The starting design is an 84-residue minibinder aimed at an HNH endonuclease signature motif containing protein from Intrasporangiaceae.

Target: MNTYAPLNEPSRLWDRVDLDGDCWVWLGPVNQSGYGHLRRFGYVHRLAWELLRGPILDGMTVDHLCRNRICVRPDHLELVSRAENVRRENAARDRCPQGHVYDAANTYVYKKKRGCRTCRAAQSRRSARASDHGGGAS

Starting binder: SAQERIEVLRRIEPVIYSKDDPEALSYAVQSVGFLVFGDNKDLSPERKAEAKQELAEGVEREIQRRGTITLAEIADIAERVLNQ

This is the structural model for those sequences.
């Protein structure tokens, strides 16, 4: 069965949602990053937001407060800037982008932002490429 | 439960729908209909279709009278239909 068949009406997305739990869980196609995604409509959590909460301004993404990437429950979703979303993903990880553990010895905090001491030291010795904007669903 | 979903819809920041954008209103009404009636195992398929139509008719009466309606008001109409 082809689970990628297009929806003719956007509101029929709800037919593919399990509503029985605390999260409203998408049951349709999931992309490689773990987000619900439809060929014609893009990310399903964005579609769910738009159906119930209105259009999404350019440069904004919809983030999951519940951390469940296939949740479409509207009060589990938050509209955030793309830059803020990348910052939050980095802050939630146990390791820096280069894989170093954020333990007490390796973590410094400056103006409420967590940094990796190991990366700081390595960056001063070579021309480290500035971080590209992270890939990932928005 | 359907009642819990109604409460979620009421808590969301009110979106105002206007008769001047009937497509956006139609999608909101259809979404509420699916969320409140569509997954309810206690309703026959016939009752689900009837309830969705009653919701759409109630919303239409309000938008014709007022020119606008909020998502929370659509949810209120859905609650009345559910409890009939």
């Amino acid at each position: 069965m082809n689970t990628y068949a297009p929806l003719n009406e956007p509101s029929r997305l709800w037919d593919r949602v399990d509503l029985d739990g605390d999260c409203w869980v998408w049951l349709g196609p999931v992309n490689q990053s773990g987000y619900g995604h439809l060929r014609r409509f893009g990310y399903v959590h964005r579609l769910a937001w738009e159906l119930l909460r209105g259009p999404i301004l350019d440069g904004m993404t919809v983030d999951h407060l519940c951390r469940n990437r296939i949740c479409v429950r509207p009060d589990h979703l938050e509209l955030v800037s793309r830059a803020e979303n990348v910052r939050r993903e980095n802050a939630a990880r146990d390791r820096c982008p280069q894989g170093h553990v954020y333990d007490a010895a390796n973590t410094y905090v400056y103006k409420k932002k967590r940094g990796c001491r190991t990366c700081r030291a390595a960056q001063s010795r070579r021309s480290a490429r500035a971080s590209d904007h992270g890939g990932g669903a928005s | 439960s359907a009642q819990e979903r109604i409460e979620v819809l009421r808590r969301i920041e009110p979106v105002i729908y206007s008769k001047d954008d009937p497509e956006a209103l139609s999608y909101a009404v259809q979404s509420v209909g699916f969320l409140v009636f569509g997954d309810n195992k206690d309703l026959s398929p016939e009752r689900k279709a009837e309830a969705k139509q009653e919701l759409a008719e109630g919303v239409e009466r309000e938008i014709q009278r007022r020119g606008t309606i909020t998502l929370a008001e659509i949810a209120d109409i859905a609650e009345r239909v559910l409890n009939q």

All the structures and outcomes here are model predictions rather than experimental results.

The binder leans mainly on its first two helices. From helix 1, Arg5, Val8 and Leu9 cover the target's Leu19, Trp24, Pro74 and Leu52, and Ile12, in the following loop, meets the target's Arg53 and Pro74. Helix 2 presents Tyr27, Gln30, Ser31, Phe34 and Leu35 to a surface centred on the target's Trp14. Mutations are always in the binder, and each mutant is compared with the parent, the best design so far.

## Mutant 1

Q: Suppose we put asparagine in place of Ile12, glycine in place of Tyr17 and glutamine in place of Leu35. Is the predicted binding poorer?

A: Yes, far poorer, and the model cannot place the binder reliably. The parent's Leu35 nestles among the target's Trp14, Leu19, Trp24 and Leu52, greasy surroundings that probably suit an amide badly. The other mutations may share the blame.

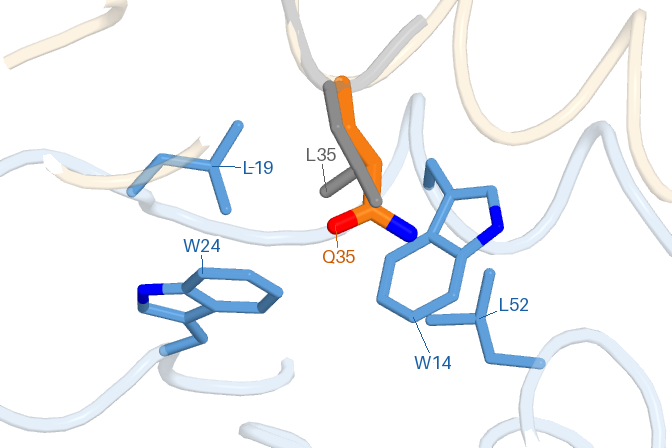
Glutamine in place of Leu35, overlaid on the parent's pose by target Trp14, Leu19, Trp24 and Leu52, with old side chains gray, new ones orange and target residues blue. Each close-up shows one of several predicted models, with close polar atoms joined by dashes; the discussion ignores those that don't recur across predictions.

## Mutant 2

Q: With tryptophan in place of Ser31, arginine in place of Leu35 and glutamine in place of Leu71, is binding predicted to be better or worse?

A: Much worse, with no dependable pose. The parent's small Ser31 hydrogen-bonds to the target's Trp14, and Leu71, on helix 4, touches the target's Leu52. Added bulk at 31 and polar groups on a hydrophobic surface are all plausible causes.

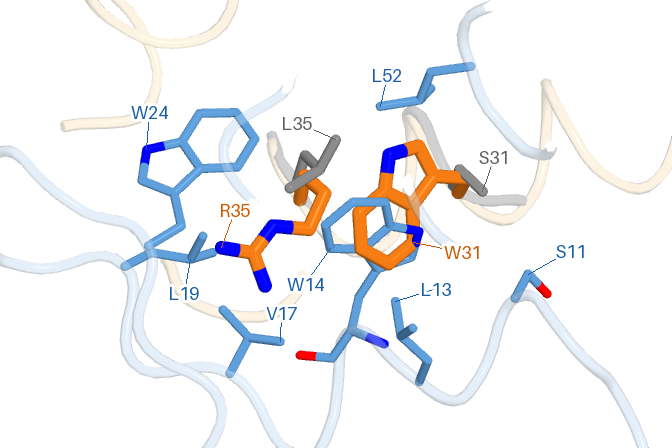
Tryptophan at 31 and arginine at 35, overlaid on the parent's pose near target Trp14, Leu19 and Trp24.

## Mutant 3

Q: What do lysine in place of Arg5, serine in place of Gln30 and glutamine in place of Leu35 do to predicted affinity?

A: They lower it sharply, leaving the pose uncertain. Lysine keeps the charge of Arg5, while serine may be too short for Gln30's hydrogen bond to the target's Ser11. Glutamine at 35 recurs from mutant 1, making it a suspect.

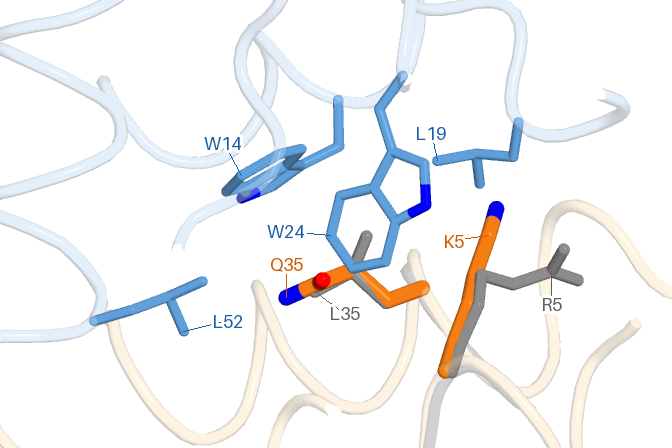
Glutamine at 35 and lysine at 5, overlaid on the parent's pose near target Leu19 and Trp24.

## Mutant 4

Q: Do glutamate in place of Arg5 and alanine in place of both Val8 and Leu35 give a firmer predicted hold?

A: No, a far looser one. Ala35 only grazes the target's Trp14 and Leu19, Glu5 loses the target's Trp24, and Ala8 loses Pro74. The binder shifts, pulling Leu9 off the target's Leu52. The shorter side chains probably leave this patch underfilled.

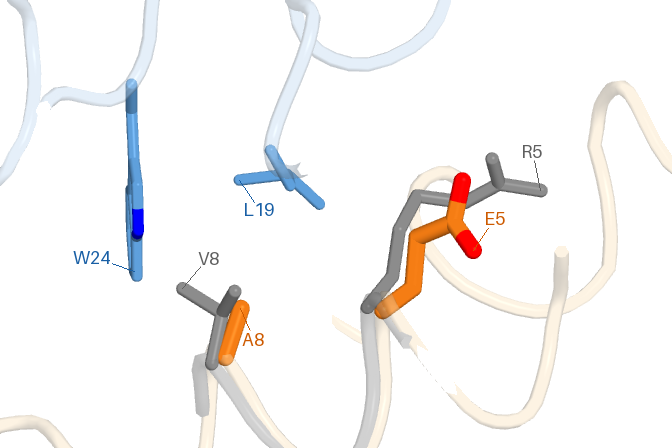
Alanine at 8 and glutamate at 5 by target Leu19 and Trp24, with the parent overlaid on the new pose.

## Mutant 5

Q: Suppose we have tyrosine in place of Arg5, valine in place of Leu35 and tyrosine in place of Asp39. Is the modelled binding poorer?

A: No, about as good as before. Val35 keeps the target's Trp14 and Trp24 but loses Leu19 and Leu52. Tyr39, in a loop, lies against the target's Leu19 and hydrogen-bonds to the backbone of Trp14 and Val17. Either valine suffices or the tyrosines compensate.

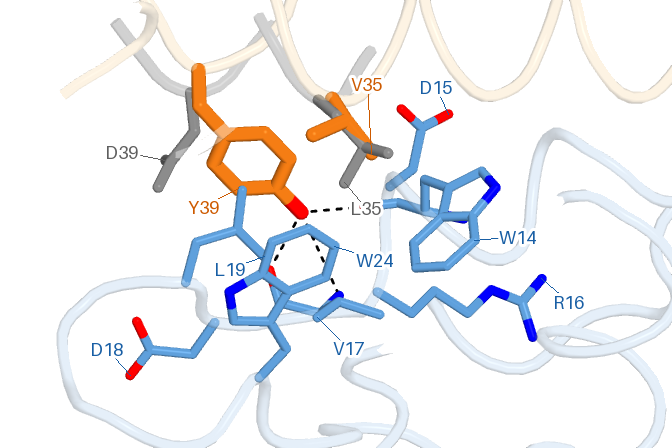
Tyrosine at 39 and valine at 35 with target Trp14, Val17, Leu19 and Trp24.

## Mutant 6

Q: Is the mutant with phenylalanine in place of Arg5 expected to bind better or worse?

A: Neither; about the same. The ring covers the target's Leu19 and Trp24 just as arginine does, suggesting that this position supplies surface and needs no positive charge.

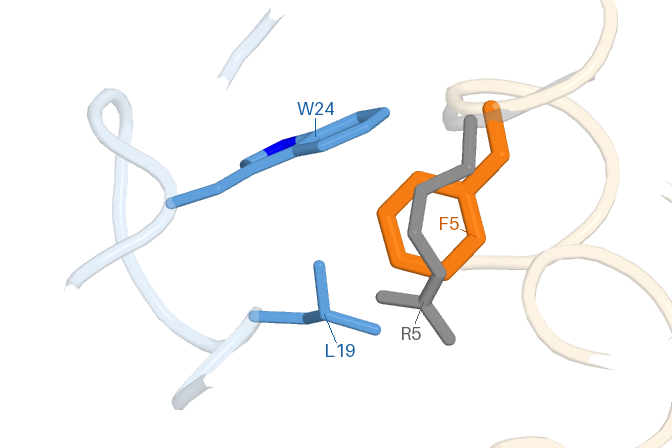
Phenylalanine in place of Arg5 against target Leu19 and Trp24.

## Mutant 7

Q: What happens to computed affinity with glutamine in place of Ile12, alanine in place of Glu13 and proline in place of Asp39?

A: It is essentially unchanged. Gln12 still meets the target's Pro74 and now hydrogen-bonds to Arg53, so a polar residue can serve here. Ala13 and Pro39 make little or no contact, apparently at little cost.

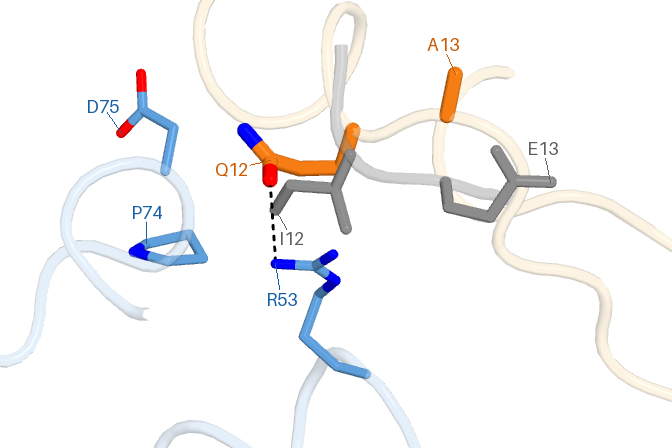
Glutamine at 12 and alanine at 13 near target Arg53, Pro74 and Asp75.

## Mutant 8

Q: Is the target predicted to be held more firmly with glycine in place of Leu9, threonine in place of Ile12 and isoleucine in place of Glu13?

A: No, far less firmly, and no trustworthy pose emerges. Glycine removes the side chain that meets the target's Leu52 and may loosen helix 1, while threonine offers Arg53 and Pro74 less surface. Their effects cannot be separated.

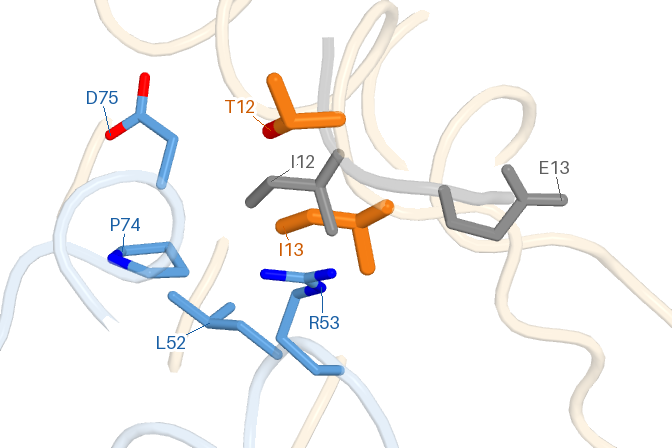
Threonine at 12 and isoleucine at 13 near target Leu52, Arg53, Pro74 and Asp75.

## Mutant 9

Q: Suppose we put alanine in place of Ile12, glutamate in place of Asp39 and phenylalanine in place of Leu71. Is the expected binding poorer?

A: Yes, poorer. Glu39 and Phe71 keep their contacts with the target's Leu19 and Leu52, respectively, but Ala12 loses Pro74 and only brushes Leu52 and Arg53. Lost reach at 12 is the likeliest explanation.

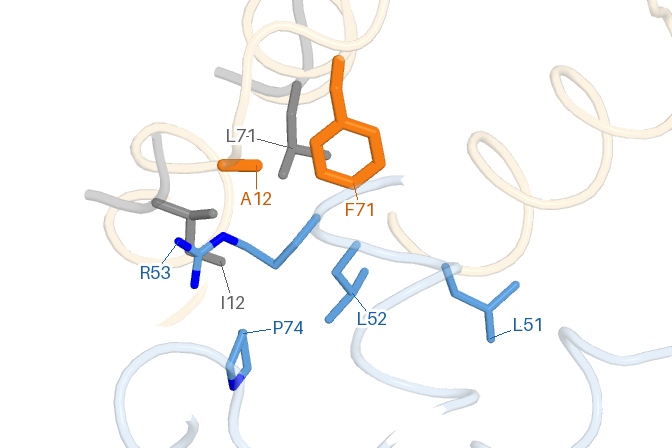
Alanine at 12 and phenylalanine at 71 near target Leu52, Arg53 and Pro74.

## Mutant 10

Q: With asparagine in place of Arg5, proline in place of Val8 and aspartate in place of Ala28, is the modelled binding better or worse?

A: Much worse, and the binder's position becomes unclear. Proline may distort helix 1 where it meets the target's Trp24, and Asp28 would bring a charge near the target's Leu51.

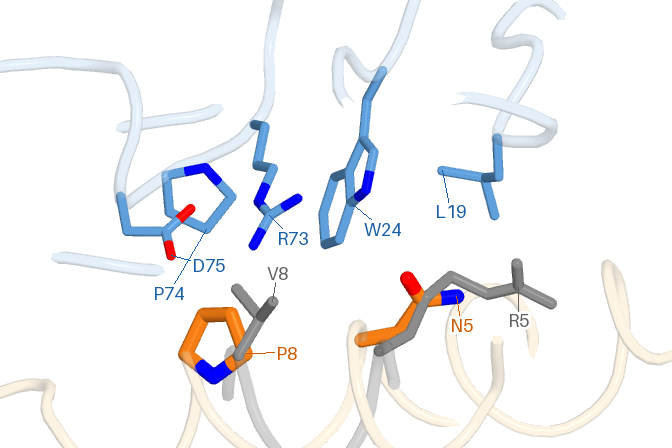
Proline at 8 and asparagine at 5 near target Leu19, Trp24 and Pro74.

## Mutant 11

Q: What does leucine in place of Asp39 do to predicted affinity?

A: It leaves it about the same. Leucine keeps the target's Leu19, adds Trp14 and removes a negative charge beside Asp20. That sounds helpful, and the contacts do not explain why no gain follows.

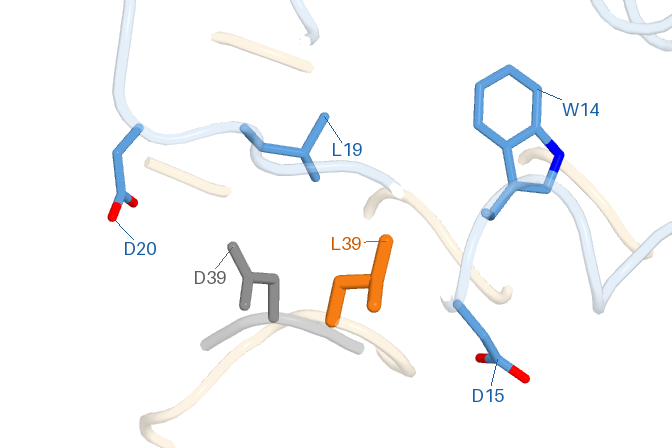
Leucine in place of Asp39 with target Trp14, Asp15, Leu19 and Asp20.

## Mutant 12

Q: Does methionine in place of Ser31 make the computed grip firmer?

A: No, far weaker. Methionine reaches the target's Leu51 and Leu52 but gives up the hydrogen bond to Trp14. The binder's Leu9, Tyr27 and Gln30 also lose contacts, as though the larger side chain wedges the surfaces apart. This lone mutation argues for a small residue here.

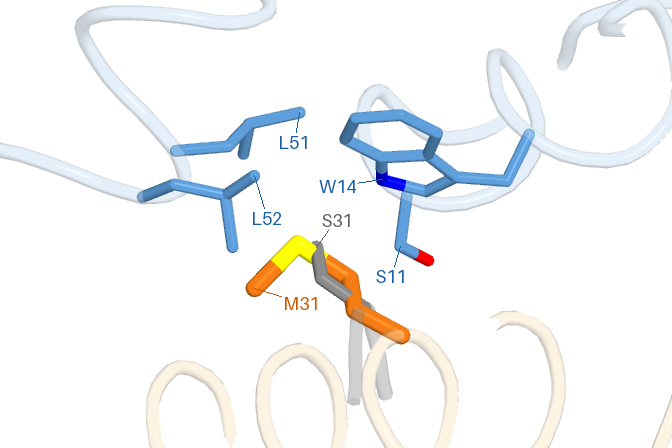
Methionine in place of Ser31 among target Ser11, Trp14, Leu51 and Leu52.

## Mutant 13

Q: Suppose arginine stands in place of Phe34. Is the predicted binding poorer?

A: No, it is better, and this mutant becomes the parent. Phenylalanine simply rests against the target's Trp14 and Asp15. Arginine keeps the Trp14 contact, forms salt bridges with Glu9 and Asp15, and hydrogen-bonds to Ser11. Pairing with this acidic edge apparently outweighs the nearby positive charge of the target's Arg12 and the loss of the binder's Gln30 hydrogen bond.

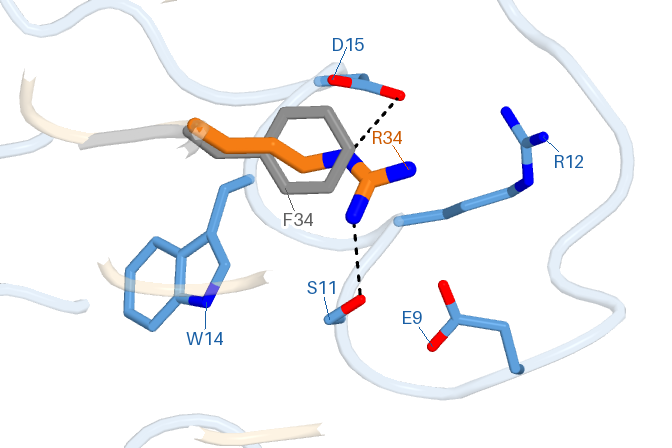
Arginine in place of Phe34 with target Glu9, Ser11, Arg12, Trp14 and Asp15.

## Mutant 14

Q: Is binding expected to be better or worse with arginine in place of Leu9 and tyrosine in place of both Arg11 and Leu35?

A: Far worse than the new parent's, with no credible pose. Arg9 would put a charge against the target's Leu52, Tyr11 cannot keep the salt bridge to Asp75, and Tyr35 may be too large for its hollow.

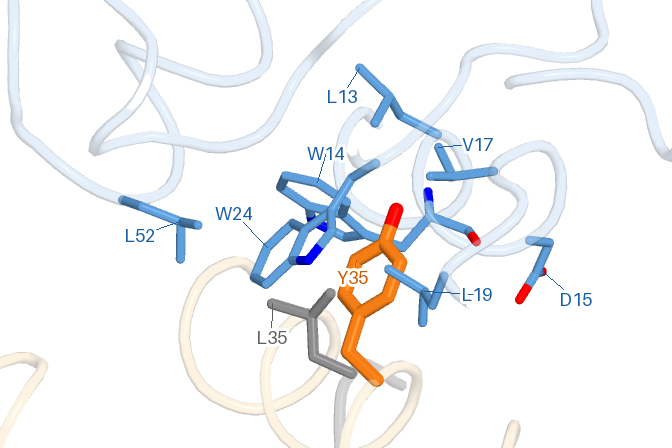
Tyrosine in place of Leu35, overlaid on the parent's pose among target Trp14, Leu19, Trp24 and Leu52.

## Mutant 15

Q: What do asparagine in place of Val8, leucine in place of Gln30 and arginine in place of Leu71 do to modelled affinity?

A: They lower it greatly. Asn8 keeps the target's Trp24 but loses Arg73 and Pro74, which may be the main cost. Leu30 remains peripheral, and Arg71's new hydrogen bond to the backbone of the target's Leu52 does not rescue the mutant.

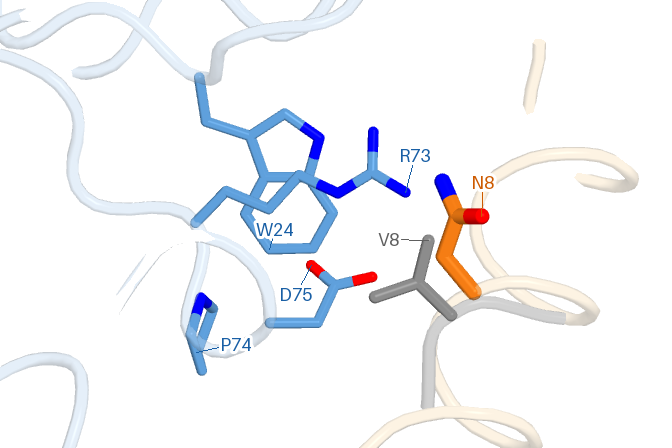
Asparagine in place of Val8 by target Trp24, Arg73, Pro74 and Asp75.

## Mutant 16

Q: Do arginine in place of Glu4, leucine in place of Tyr27 and isoleucine in place of Ala28 give a firmer predicted hold?

A: Yes, and this mutant becomes the parent. Ile28 reaches the target's Leu52, which the binder's Leu71 now leaves. Leu27 keeps the target's Pro10 but releases Leu51, and Arg4 skims the target's Asp22. A closer hydrophobic fit and more favorable charge may both help, but no mutation earns the credit alone.

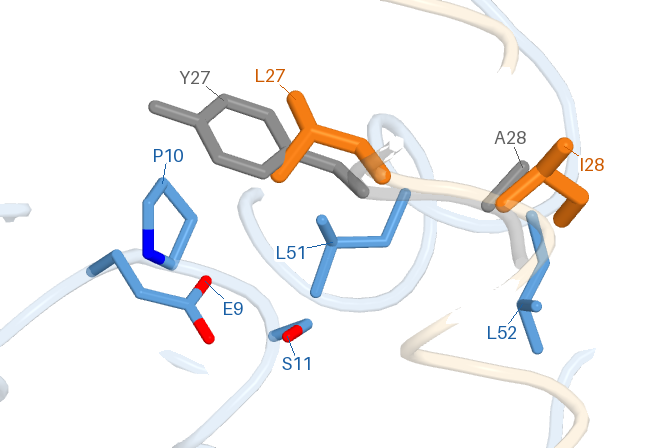
Leucine at 27 and isoleucine at 28 near target Pro10, Leu51 and Leu52.

## Mutant 17

Q: Suppose valine stands in place of Arg11. Is the computed binding poorer?

A: No, about as good as before. Valine makes no lasting contact, so the salt bridge to the target's Asp75 disappears, along with the repulsion from Arg73. The effects may cancel.

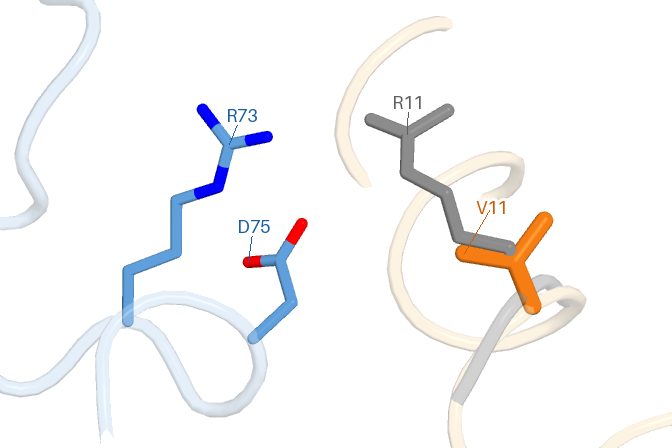
Valine in place of Arg11 near target Arg73 and Asp75.

## Mutant 18

Q: With methionine in place of Ile12, is binding predicted to be better or worse?

A: Neither; about the same. Methionine loses the target's Leu52 but still spans Arg53, Pro74 and Asp75. As with glutamine, sufficient reach seems to matter more than exact shape.

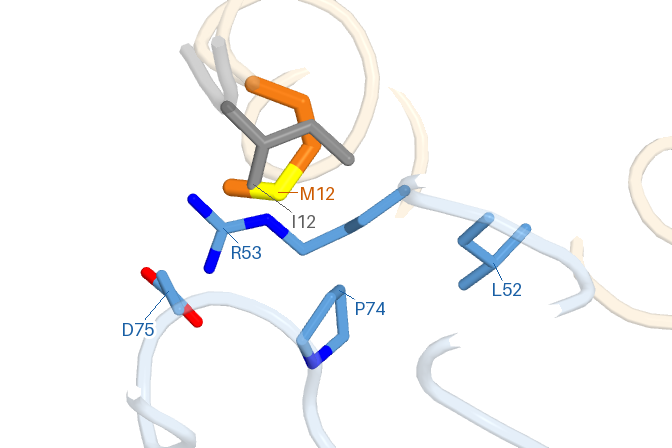
Methionine in place of Ile12 with target Leu52, Arg53, Pro74 and Asp75.

## The final design

The best design is mutant 16, which carries arginine in place of Glu4, leucine in place of Tyr27, isoleucine in place of Ala28 and arginine in place of Phe34. It is predicted to bind far better than the start, with a confidently modelled interface.

Final binder: SAQRRIEVLRRIEPVIYSKDDPEALSLIVQSVGRLVFGDNKDLSPERKAEAKQELAEGVEREIQRRGTITLAEIADIAERVLNQ

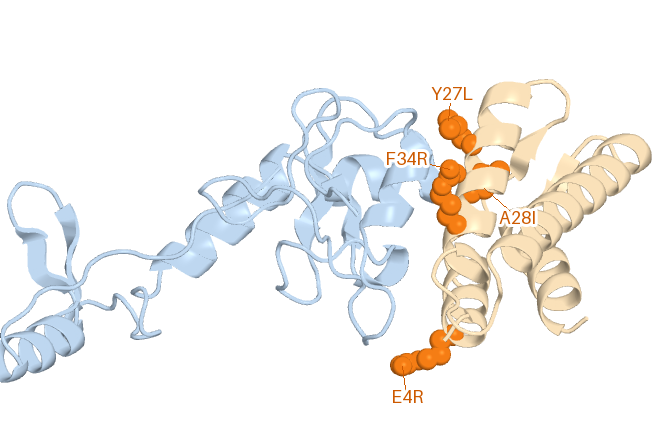
The final complex, with the target pale blue, the binder pale orange and side chains that differ from the start as orange spheres.

## What this target wants

The predictions favor hydrophobic cover for the target's Trp14, Leu19, Trp24, Leu52 and Pro74, supplied by the binder's Val8, Leu9 and Leu35. Position 35 appears to suit a medium-sized aliphatic residue, although these three positions are only ever changed alongside others. Position 12 seems to need enough reach, as isoleucine, methionine or glutamine provides.

On helix 2, the clearest preferences are for a small serine at 31, hydrogen-bonded to the target's Trp14, and arginine at 34, paired with the target's Glu9 and Asp15. Leu27, Ile28 and Arg4 are favored as a set. Position 5 accepts an aromatic ring, and positions 11 and 39 tolerate change without gaining from it.

The predictions argue against bulk at 31, alanine at 12, polar or very small side chains in the hydrophobic centre, and proline or glycine in helix 1.